Student: The target is a PqqD family protein from Megasphaera massiliensis: MEYKVVYDWIKDKKPLNKALKSKDNQDLLIVCSSSLDIYYFNTTAALILKAANGKNTVDEIKKMFLMRFEVDESQLETDLVDTIRDLQWKNLIVLEA

The starting design is an antibody Fv: VH: QVQLQQSGTELKKPGASVKISCKATGYDLSDSILEWIKQRPGHGLEWIGEILPGFDFLNYNENFKGKATFTANTSSNTVYMQLSSLTSEDSAVYYCARRENYNERLYWGQGTLVTVSA VL: DIVMTQSQKFMSTSVGDRVSVTCKASQNIGNLAAWYQEKPGQSPKTLIYSTSKRNSGVPDRFTGSASGTDFTLTITNVQSEDLAEYFCQQFYWLYVTFGGGTKLEIK

Co-folded model of the target and the binder:
């Protein structure tokens, strides 16, 4: 399945952060999941988790990235799909309607 | 030309609160990242946090959580910072600054002097 | 936290001289450093962003450069109006940190 098709399917979903606790440490976000696993995330996952309040769409989160960074939009959409899938698999995020 | 106009000098007693405004002219704040910065003699510049007024996004420095609260009124193109439970350590010049998209460039407001004295 | 260290708090120079203000980042921040000028009685103004890009209206005598985590603001042909405090800053992570500042005296 093409990344563009997957992105178009999720772009209006609203991520909700399910982490128990998180803390910034230098250039990493340290996150504790509901299953008490500890994860370390770089800027991409960190910004998603900080913006995932159930009120911002995936497309709005993309716009926040575009405001901060000069990046190719198509590549950013691919990176968002991959990162969101990883966070879902770790039970750190759910996508709501 | 982009300009940020902040509210004027504030004289406050310990325990009070203050609300500083930052109004933009020349562009729409809903497309902007706004930074708040504290400057106190001998302590340099301290980042308080940021607001993205066009989104539901706030990011506070841990040291200012519970002290500072950001709000925005996009229809008046104005953002606000409220400082609560003022102490003498809150006496400072406070700046709002607009971060240009895609880079690190800041456009600074003129600053607001807050003096807290018994 | 990413620390930006300006080891020289004060520098003294004369009109026409060349000076370099230095700033060391505690880790690799790529080119995501900026320099600000704060003249007495004025708010800070951006001089340099993205390590070496001059802001609009900034004279050519101001240049920014880097070597690894060492960032430098160089002022050539110093003028009397360059009397100011100079700050470096990083935007690498999702929060902002500033250097402690360097006060440049002319004479």
């Amino acid at each position: 399945m093409e990344y563009k098709v997957v992105y178009d399917w999720i772009k209006d979903k609203k991520p909700l952060n399910k982490a128990l606790k998180s803390k910034d440490n230098q250039d990493l976000l340290i996150v504790c999941s509901s299953s008490l696993d500890i994860y370390y995330f770089n800027t991409t996952a960190a910004l998603i988790l900080k913006a995932a309040n159930g009120k911002n769409t995936v497309d709005e989160i993309k716009k926040m990235f575009l405001m901060r960074f000069e990046v190719d939009e198509s590549q950013l959409e691919t990176d968002l799909v991959d990162t969101i899938r990883d966070l879902q698999w770790k039970n750190l995020i759910v996508l709501e309607a | 030309q982009v300009q940020l106009q902040q509210s004027g000098t504030e004289l406050k007693k310990p325990g009070a609160s203050v609300k500083i405004s930052c109004k933009a002219t020349g562009y729409d704040l809903s497309d902007s990242i706004l930074e708040w910065i504290k400057q106190r003699p001998g302590h340099g510049l301290e980042w308080i946090g940021e607001i993205l007024p066009g989104f539901d996004f706030l990011n506070y420095n841990e040291n200012f959580k519970g002290k500072a609260t950001f709000t925005a009124n996009t229809s008046s193109n104005t953002v606000y910072m409220q400082l609560s439970s003022l102490t003498s350590e809150d006496s400072a010049v406070y700046y709002c600054a607009r971060r240009e998209n895609y880079n690190e460039r800041l456009y600074w407001g003129q600053g607001t002097l807050v003096t807290v004295s018994a | 936290d990413i620390v930006m260290t300006q080891s020289q708090k004060f520098m003294s120079t004369s009109v026409g001289d060349r000076v370099s203000v230095t700033c060391k980042a505690s880790q690799n921040i790529g080119n995501l450093a900026a320099w600000y000028q704060e003249k007495p009685g004025q708010s800070p103004k951006t001089l340099i962003y993205s390590t070496s890009k001059r802001n609009s209206g900034v004279p050519d005598r101001f240049t920014g450069s880097a070597s690894g985590t060492d960032f430098t603001l160089t002022i050539t042909n110093v003028q009397s109006e360059d009397l100011a405090e100079y700050f470096c800053q990083q935007f690498y992570w999702l929060y902002v940190t500033f250097g402690g500042g360097t006060k440049l005296e002319i004479k």

How does it sit?

Tutor: Structures and outcomes here are computational estimates, not measurements. Numbering is sequential along each chain; binder residues carry VH or VL, and the rest are the target's.

VH Leu52, Phe55 and Phe57 gather around target Met64 on a helical surface. VH Glu50 forms a salt bridge with Arg68, and VH Asp56 another with Lys55. VL Trp93 lies against Asp27, Leu28, Asn42, Thr43 and Ala46.

Student: Does VH p.Tyr102Lys with VL p.Val96Arg impair binding?

Tutor: No, predicted binding improves, and both substitutions enter the baseline. VH Lys102 keeps the tyrosine's backbone hydrogen bond with Met67 and contact with Glu70, adding packing against Phe69 and a hydrogen bond to the Leu66 backbone. A flexible donor may suit this spot. VL Arg96 approaches the like-charged Arg68, where valine had no lasting contact. Neither substitution is tested alone.

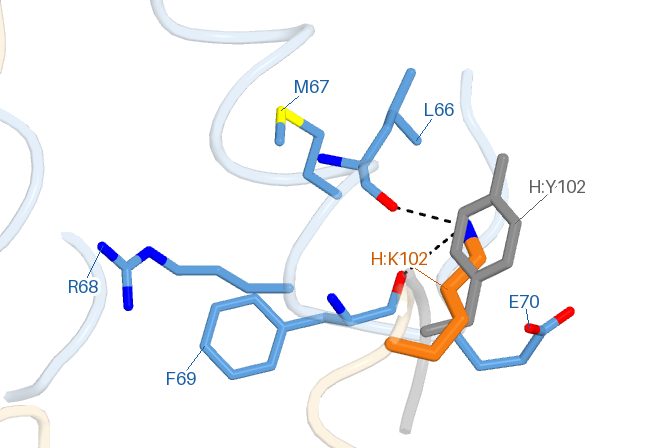
VH p.Tyr102Lys beside target Leu66 to Glu70, with the old side chain gray, the new orange and the target blue. In every panel, a dashed line is a polar contact in that particular model; the discussion ignores those that don't recur across predictions.

Student: Do VH p.Asp31Tyr, VH p.Asn101Phe and VL p.Tyr92His weaken or strengthen binding?

Tutor: They greatly weaken predicted binding. Both original VH residues graze Met67, and VL Tyr92 grazes Asp27. The new rings might crowd that edge, but there is no reliable pose to confirm it.

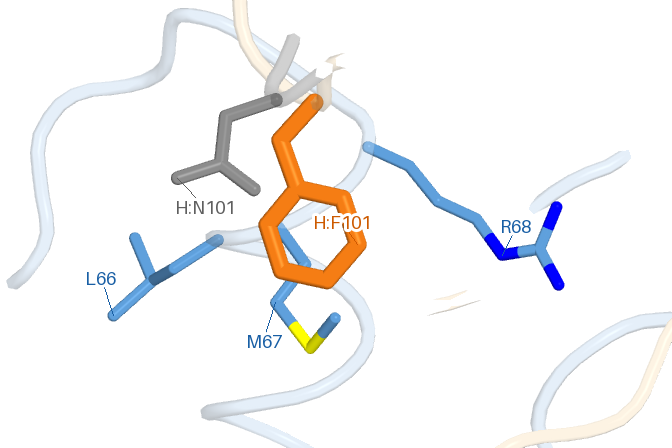
VH p.Asn101Phe overlaid on the baseline pose, near target Leu66, Met67 and Arg68.

Student: What do VH p.Asn101Gly and VL p.Phe91Tyr do to binding?

Tutor: Nothing notable; predicted binding holds steady, and the baseline stays. VH 101 still brushes Met67 and VL 91 stays off the target, so the asparagine side chain seems dispensable.

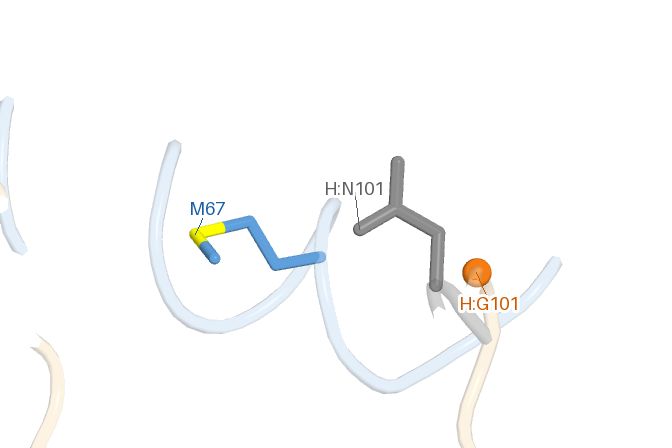
VH p.Asn101Gly beside target Met67.

Student: What happens with VH p.Asn103Glu and VL p.Trp93Ser?

Tutor: Predicted binding falls steeply. In the baseline, VL Trp93 supplements its broad packing with hydrogen bonds to Asp24 and the Gln26 backbone; serine merely skims Asp27. VH 103 has no lasting contact either way, making the lost indole the likelier cause.

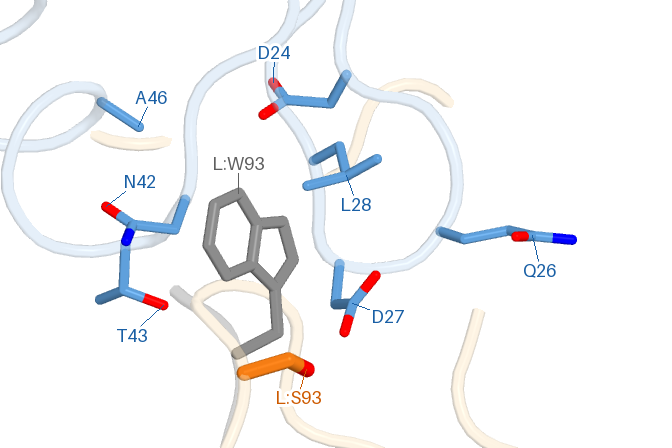
VL p.Trp93Ser among target Asp24, Gln26, Asp27 and Thr43.

Student: Does the candidate with VH p.Lys102Tyr, VH p.Leu106Arg and VL p.Trp93Ser weaken or strengthen the association?

Tutor: It weakens the modelled association sharply. Reverting VH 102 loses the Leu66 bond, while VH 106 remains off the interface. VL Ser93 hydrogen-bonds to Asp27 but covers little of tryptophan's patch.

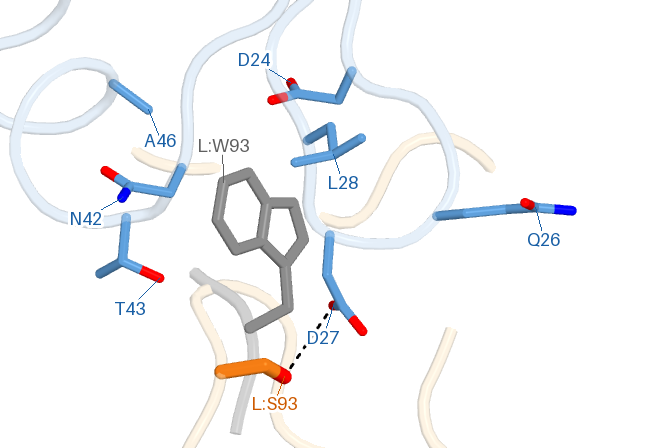
VL p.Trp93Ser near target Asp27, Leu28 and Asn42.

Student: Do VH p.Leu52Phe, VH p.Phe57Val and VL p.Trp93Ser impair binding?

Tutor: Yes, predicted binding is impaired. VH Phe52 reaches Arg68 as well as Met64, but VH Val57 lets go of Leu47 and Lys50, and the tryptophan's packing disappears again. Their shares cannot be separated.

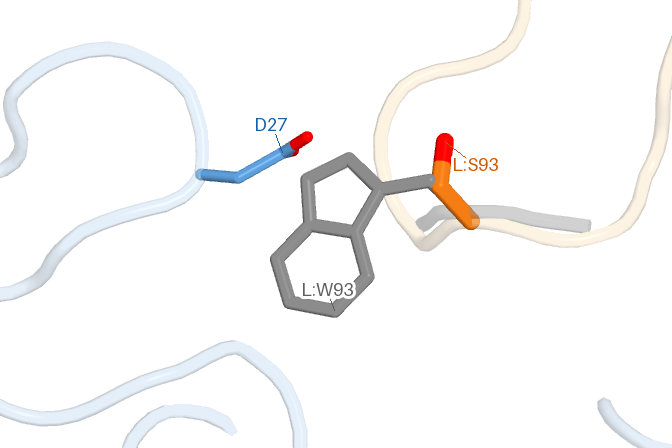
VL p.Trp93Ser near target Asp27, with the old binder overlaid on the new pose.

Student: Do VH p.Ile33Met, VH p.Phe55Trp and VL p.Tyr92Phe weaken or strengthen binding?

Tutor: They weaken it greatly, by prediction. VH Trp55 retains Glu60, Lys63 and Met64 but loses Met67, and neighbouring VH Asp56 loses its salt bridge. The other two positions remain marginal, so the larger ring may fit this helix poorly.

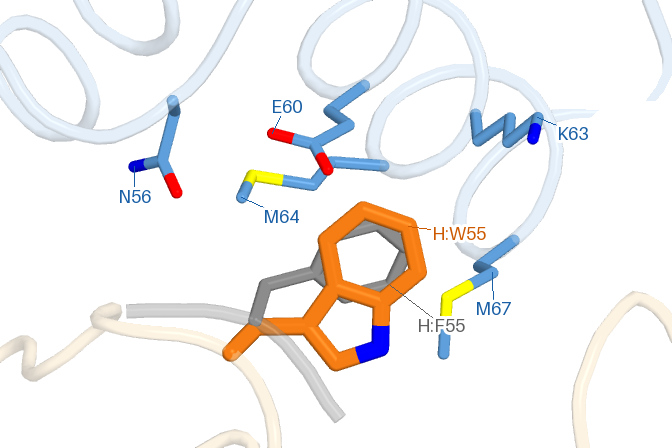
VH p.Phe55Trp against target Glu60, Lys63, Met64 and Met67.

Student: What do VH p.Asp56Thr and p.Phe57Ser do?

Tutor: They cut predicted binding severely. Threonine hydrogen-bonds to Asn53 and Asn56 but has no charge to pair with Lys55. Serine keeps Met64 while abandoning Leu47, Lys50 and Ala51, probably leaving nonpolar surface uncovered.

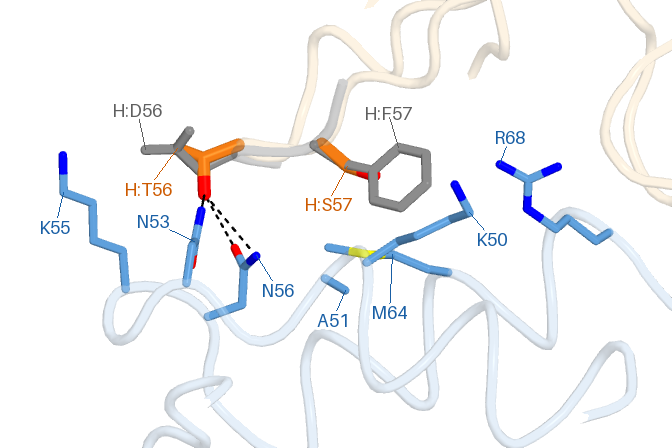
VH p.Asp56Thr and p.Phe57Ser near target Lys50, Ala51, Lys55 and Met64.

Student: What happens with VH p.Ile33Ala, VH p.Leu52Arg and VL p.Tyr92Trp?

Tutor: Binding is expected to go down. VH 33 and VL 92 lose their light contacts. VH Arg52 still meets Met64 but brings positive charge beside Arg68, a plausible source of repulsion.

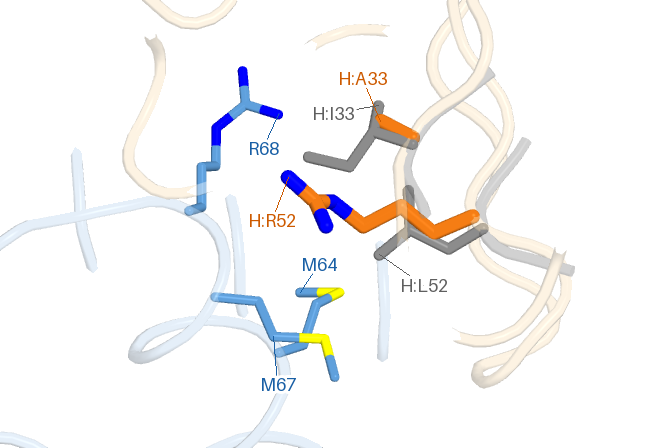
VH p.Leu52Arg and p.Ile33Ala beside target Met64, Met67 and Arg68.

Student: Does the candidate with VH p.Leu52Ile and p.Phe57Gly weaken or strengthen the association?

Tutor: The computed association is much weaker. Isoleucine adds Met67, but glycine has no side chain to replace the ring's packing. VH Phe55 also slips off Lys63 and Met67, suggesting a disturbed loop.

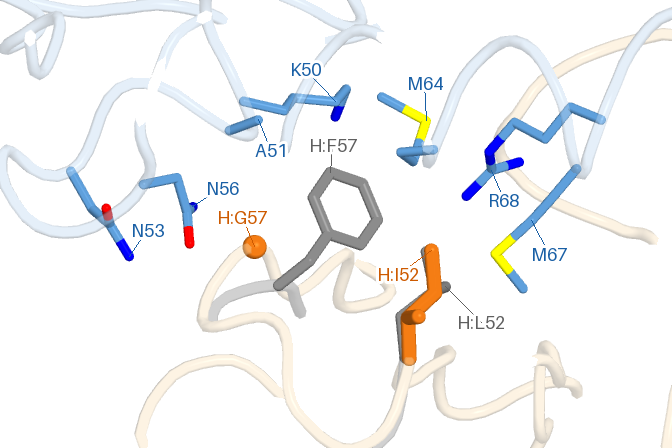
VH p.Phe57Gly and p.Leu52Ile near target Lys50, Ala51, Met64 and Met67.

Student: Do VH p.Asn59Asp, VH p.Asn103Asp and VL p.Leu94Asp impair binding?

Tutor: Yes, severely in the prediction, with no dependable pose. In the baseline, VH Asn59 hydrogen-bonds to Lys50, and VL Leu94 rests on Thr43, Ala46, Leu47 and Lys50. Burying a carboxylate in leucine's place could be costly.

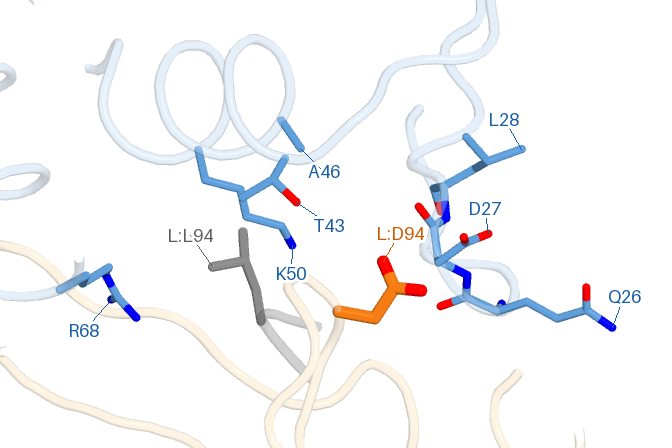
VL p.Leu94Asp overlaid on the baseline pose, near target Thr43, Ala46 and Lys50.

Student: Do VH p.Asp31Tyr and VL p.Trp93Lys weaken or strengthen binding?

Tutor: They weaken predicted binding. VH 31 still only grazes Met67. Lysine reaches Asp27 and Thr43 but loses tryptophan's hydrogen bonds and remaining packing; a slender chain seems an incomplete replacement for the ring.

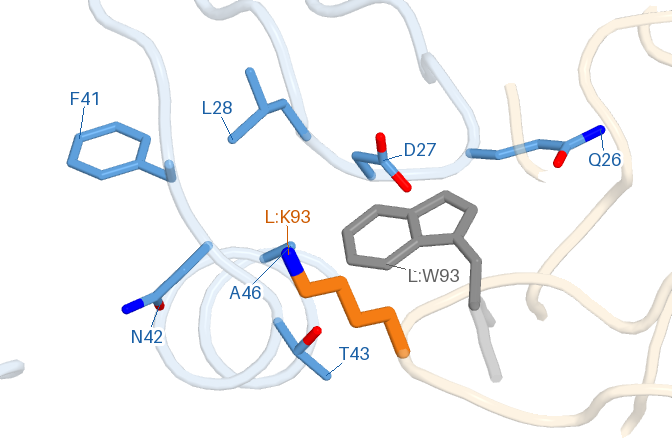
VL p.Trp93Lys among target Asp27, Leu28, Thr43 and Ala46.

Student: What do VH p.Asp56Glu, VH p.Lys102Leu and VL p.Tyr92Arg do?

Tutor: They greatly reduce computed binding. Glutamate keeps the Lys55 salt bridge but loses the bonds to Asn53 and Asn56, and leucine cannot donate lysine's bond to Leu66. VL Arg92 pairs with Asp27 as VL Gln27 loses hold of it, so the new salt bridge may be merely a trade.

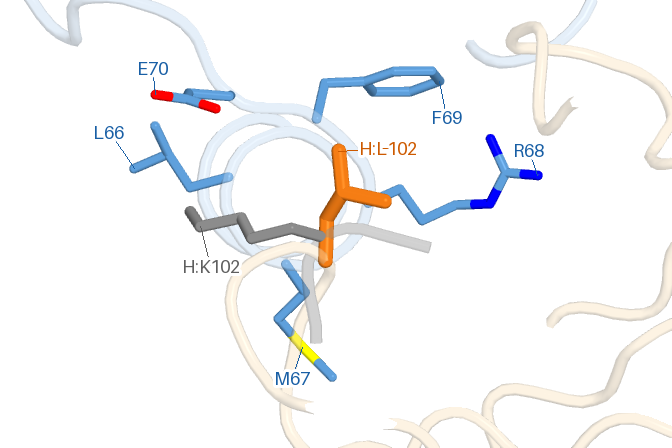
VH p.Lys102Leu beside target Leu66 to Glu70.

Student: What happens with VH p.Phe57Tyr and VL p.Trp93Ser?

Tutor: Predicted binding drops sharply. Tyrosine preserves phenylalanine's packing partners, whereas serine retains only Asp27, again implicating the missing tryptophan.

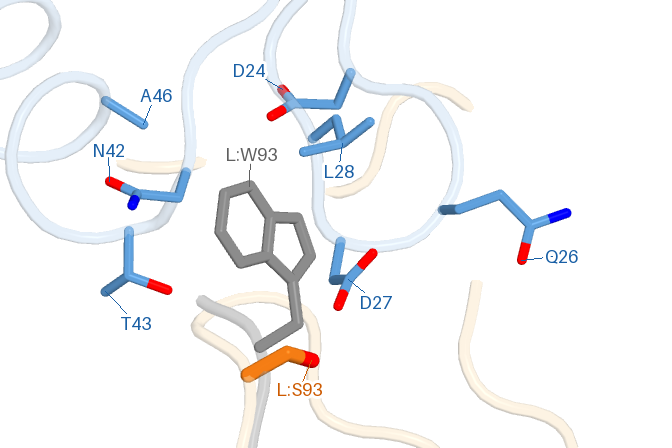
VL p.Trp93Ser near target Asp24, Asp27 and Ala46.

Student: Does the candidate with VH p.Asp31Met and p.Glu50Gln weaken or strengthen the association?

Tutor: It greatly weakens the predicted association, leaving the pose uncertain. VH Asp31 is peripheral, while VH Glu50 pairs with Arg68. Glutamine has a similar shape without the charge, so losing that salt bridge is the likelier explanation.

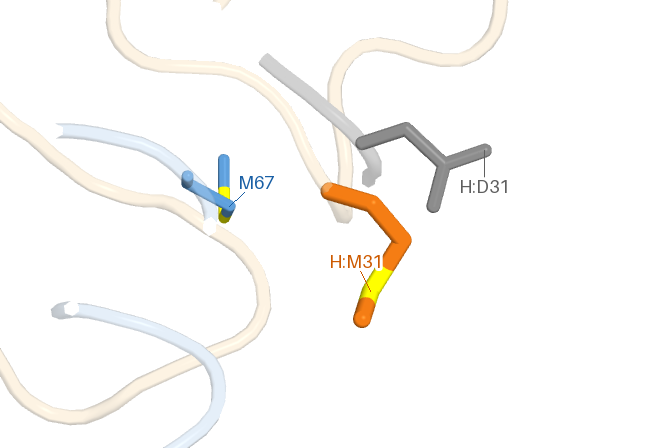
VH p.Asp31Met overlaid on the baseline pose, beside target Met67.

Student: Do VH p.Phe57Tyr and VL p.Gln27His impair binding?

Tutor: No; predicted binding is left intact, and the baseline is unchanged. Tyrosine covers the same patch, while histidine moves a hydrogen bond from Asp27 to Gln26. This tolerance further suggests that VL Ser93 hurts the earlier tyrosine candidate.

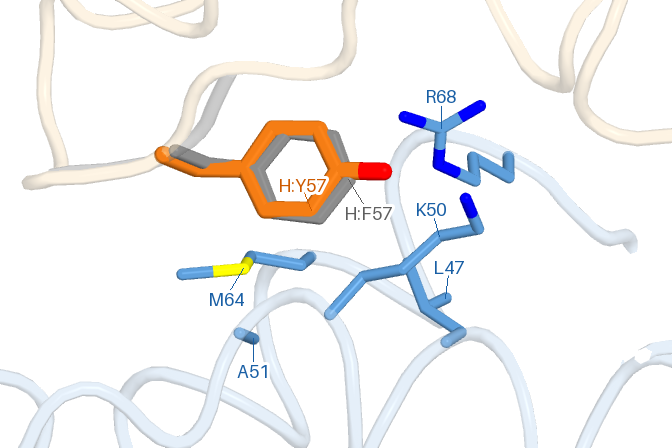
VH p.Phe57Tyr against target Leu47, Lys50, Ala51 and Met64.

Student: Do VH p.Ser32Gly, VH p.Phe57Val and VL p.Phe91Tyr weaken or strengthen binding?

Tutor: They strengthen predicted binding, and all three join the baseline. Valine keeps only Lys50 and Ala51, VH 32 still grazes Met67, and VL 91 stays clear. Backbone hydrogen bonds appear from VH Phe55 to Asn56 and from VH Asn103 to Arg68, while VH Asp56 loses its backbone bonds and salt bridge. The loops may settle differently, but the contacts do not clearly explain the gain.

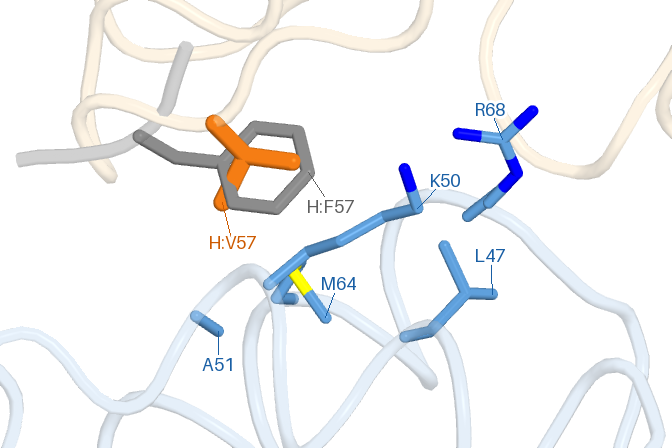
VH p.Phe57Val near target Leu47, Lys50, Ala51 and Met64.

Student: What do VH p.Glu50Gly, p.Asn59Trp and p.Asn101Met do?

Tutor: They leave predicted binding far below the new baseline, without a trustworthy pose. The replaced residues supply the Arg68 salt bridge, a Lys50 hydrogen bond and Met67 packing, respectively. Losing the acid is again a suspect, though added bulk could also matter.

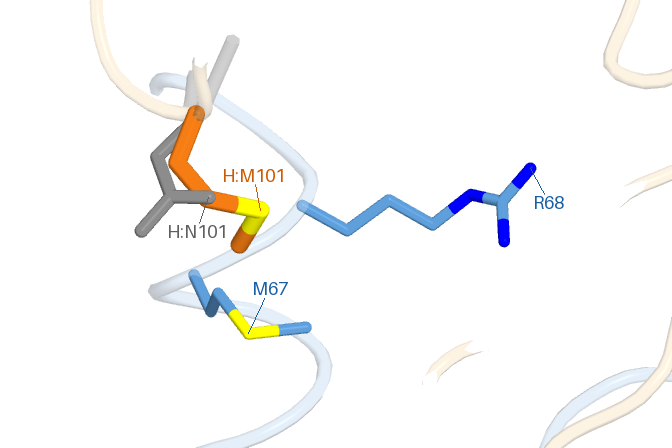
VH p.Asn101Met overlaid on the baseline pose, near target Met67 and Arg68.

Student: Which design comes out best?

Tutor: The one carrying VH p.Ser32Gly, p.Phe57Val and p.Tyr102Lys with VL p.Phe91Tyr and p.Val96Arg: VH: QVQLQQSGTELKKPGASVKISCKATGYDLSDGILEWIKQRPGHGLEWIGEILPGFDVLNYNENFKGKATFTANTSSNTVYMQLSSLTSEDSAVYYCARRENKNERLYWGQGTLVTVSA VL: DIVMTQSQKFMSTSVGDRVSVTCKASQNIGNLAAWYQEKPGQSPKTLIYSTSKRNSGVPDRFTGSASGTDFTLTITNVQSEDLAEYFCQQYYWLYRTFGGGTKLEIK

Its predicted binding is far better than the starting design's, with moderate confidence in the interface.

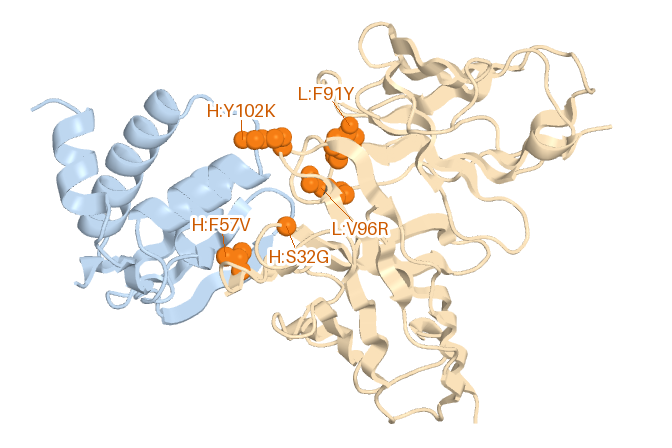
The final complex, with the target pale blue, the binder pale orange and changed side chains as orange spheres.

Student: What does this target want from a binder?

Tutor: The predictions favor tryptophan at VL 93, against Asp27 and Thr43, and an acid at VH 50, facing Arg68. They favor nonpolar cover for Met64 and Met67 from VH Leu52 and Phe55, and lysine at VH 102 to reach the Leu66 backbone. VH 57 accommodates phenylalanine, tyrosine or, in suitable company, valine over Lys50 and Ala51.

They disfavor serine or lysine at VL 93, serine or glycine at VH 57, and neutralizing VH 50. Arginine at VH 52, tryptophan at VH 55 and aspartate at VL 94 also look risky. Every candidate combines substitutions, so each preference remains an inference.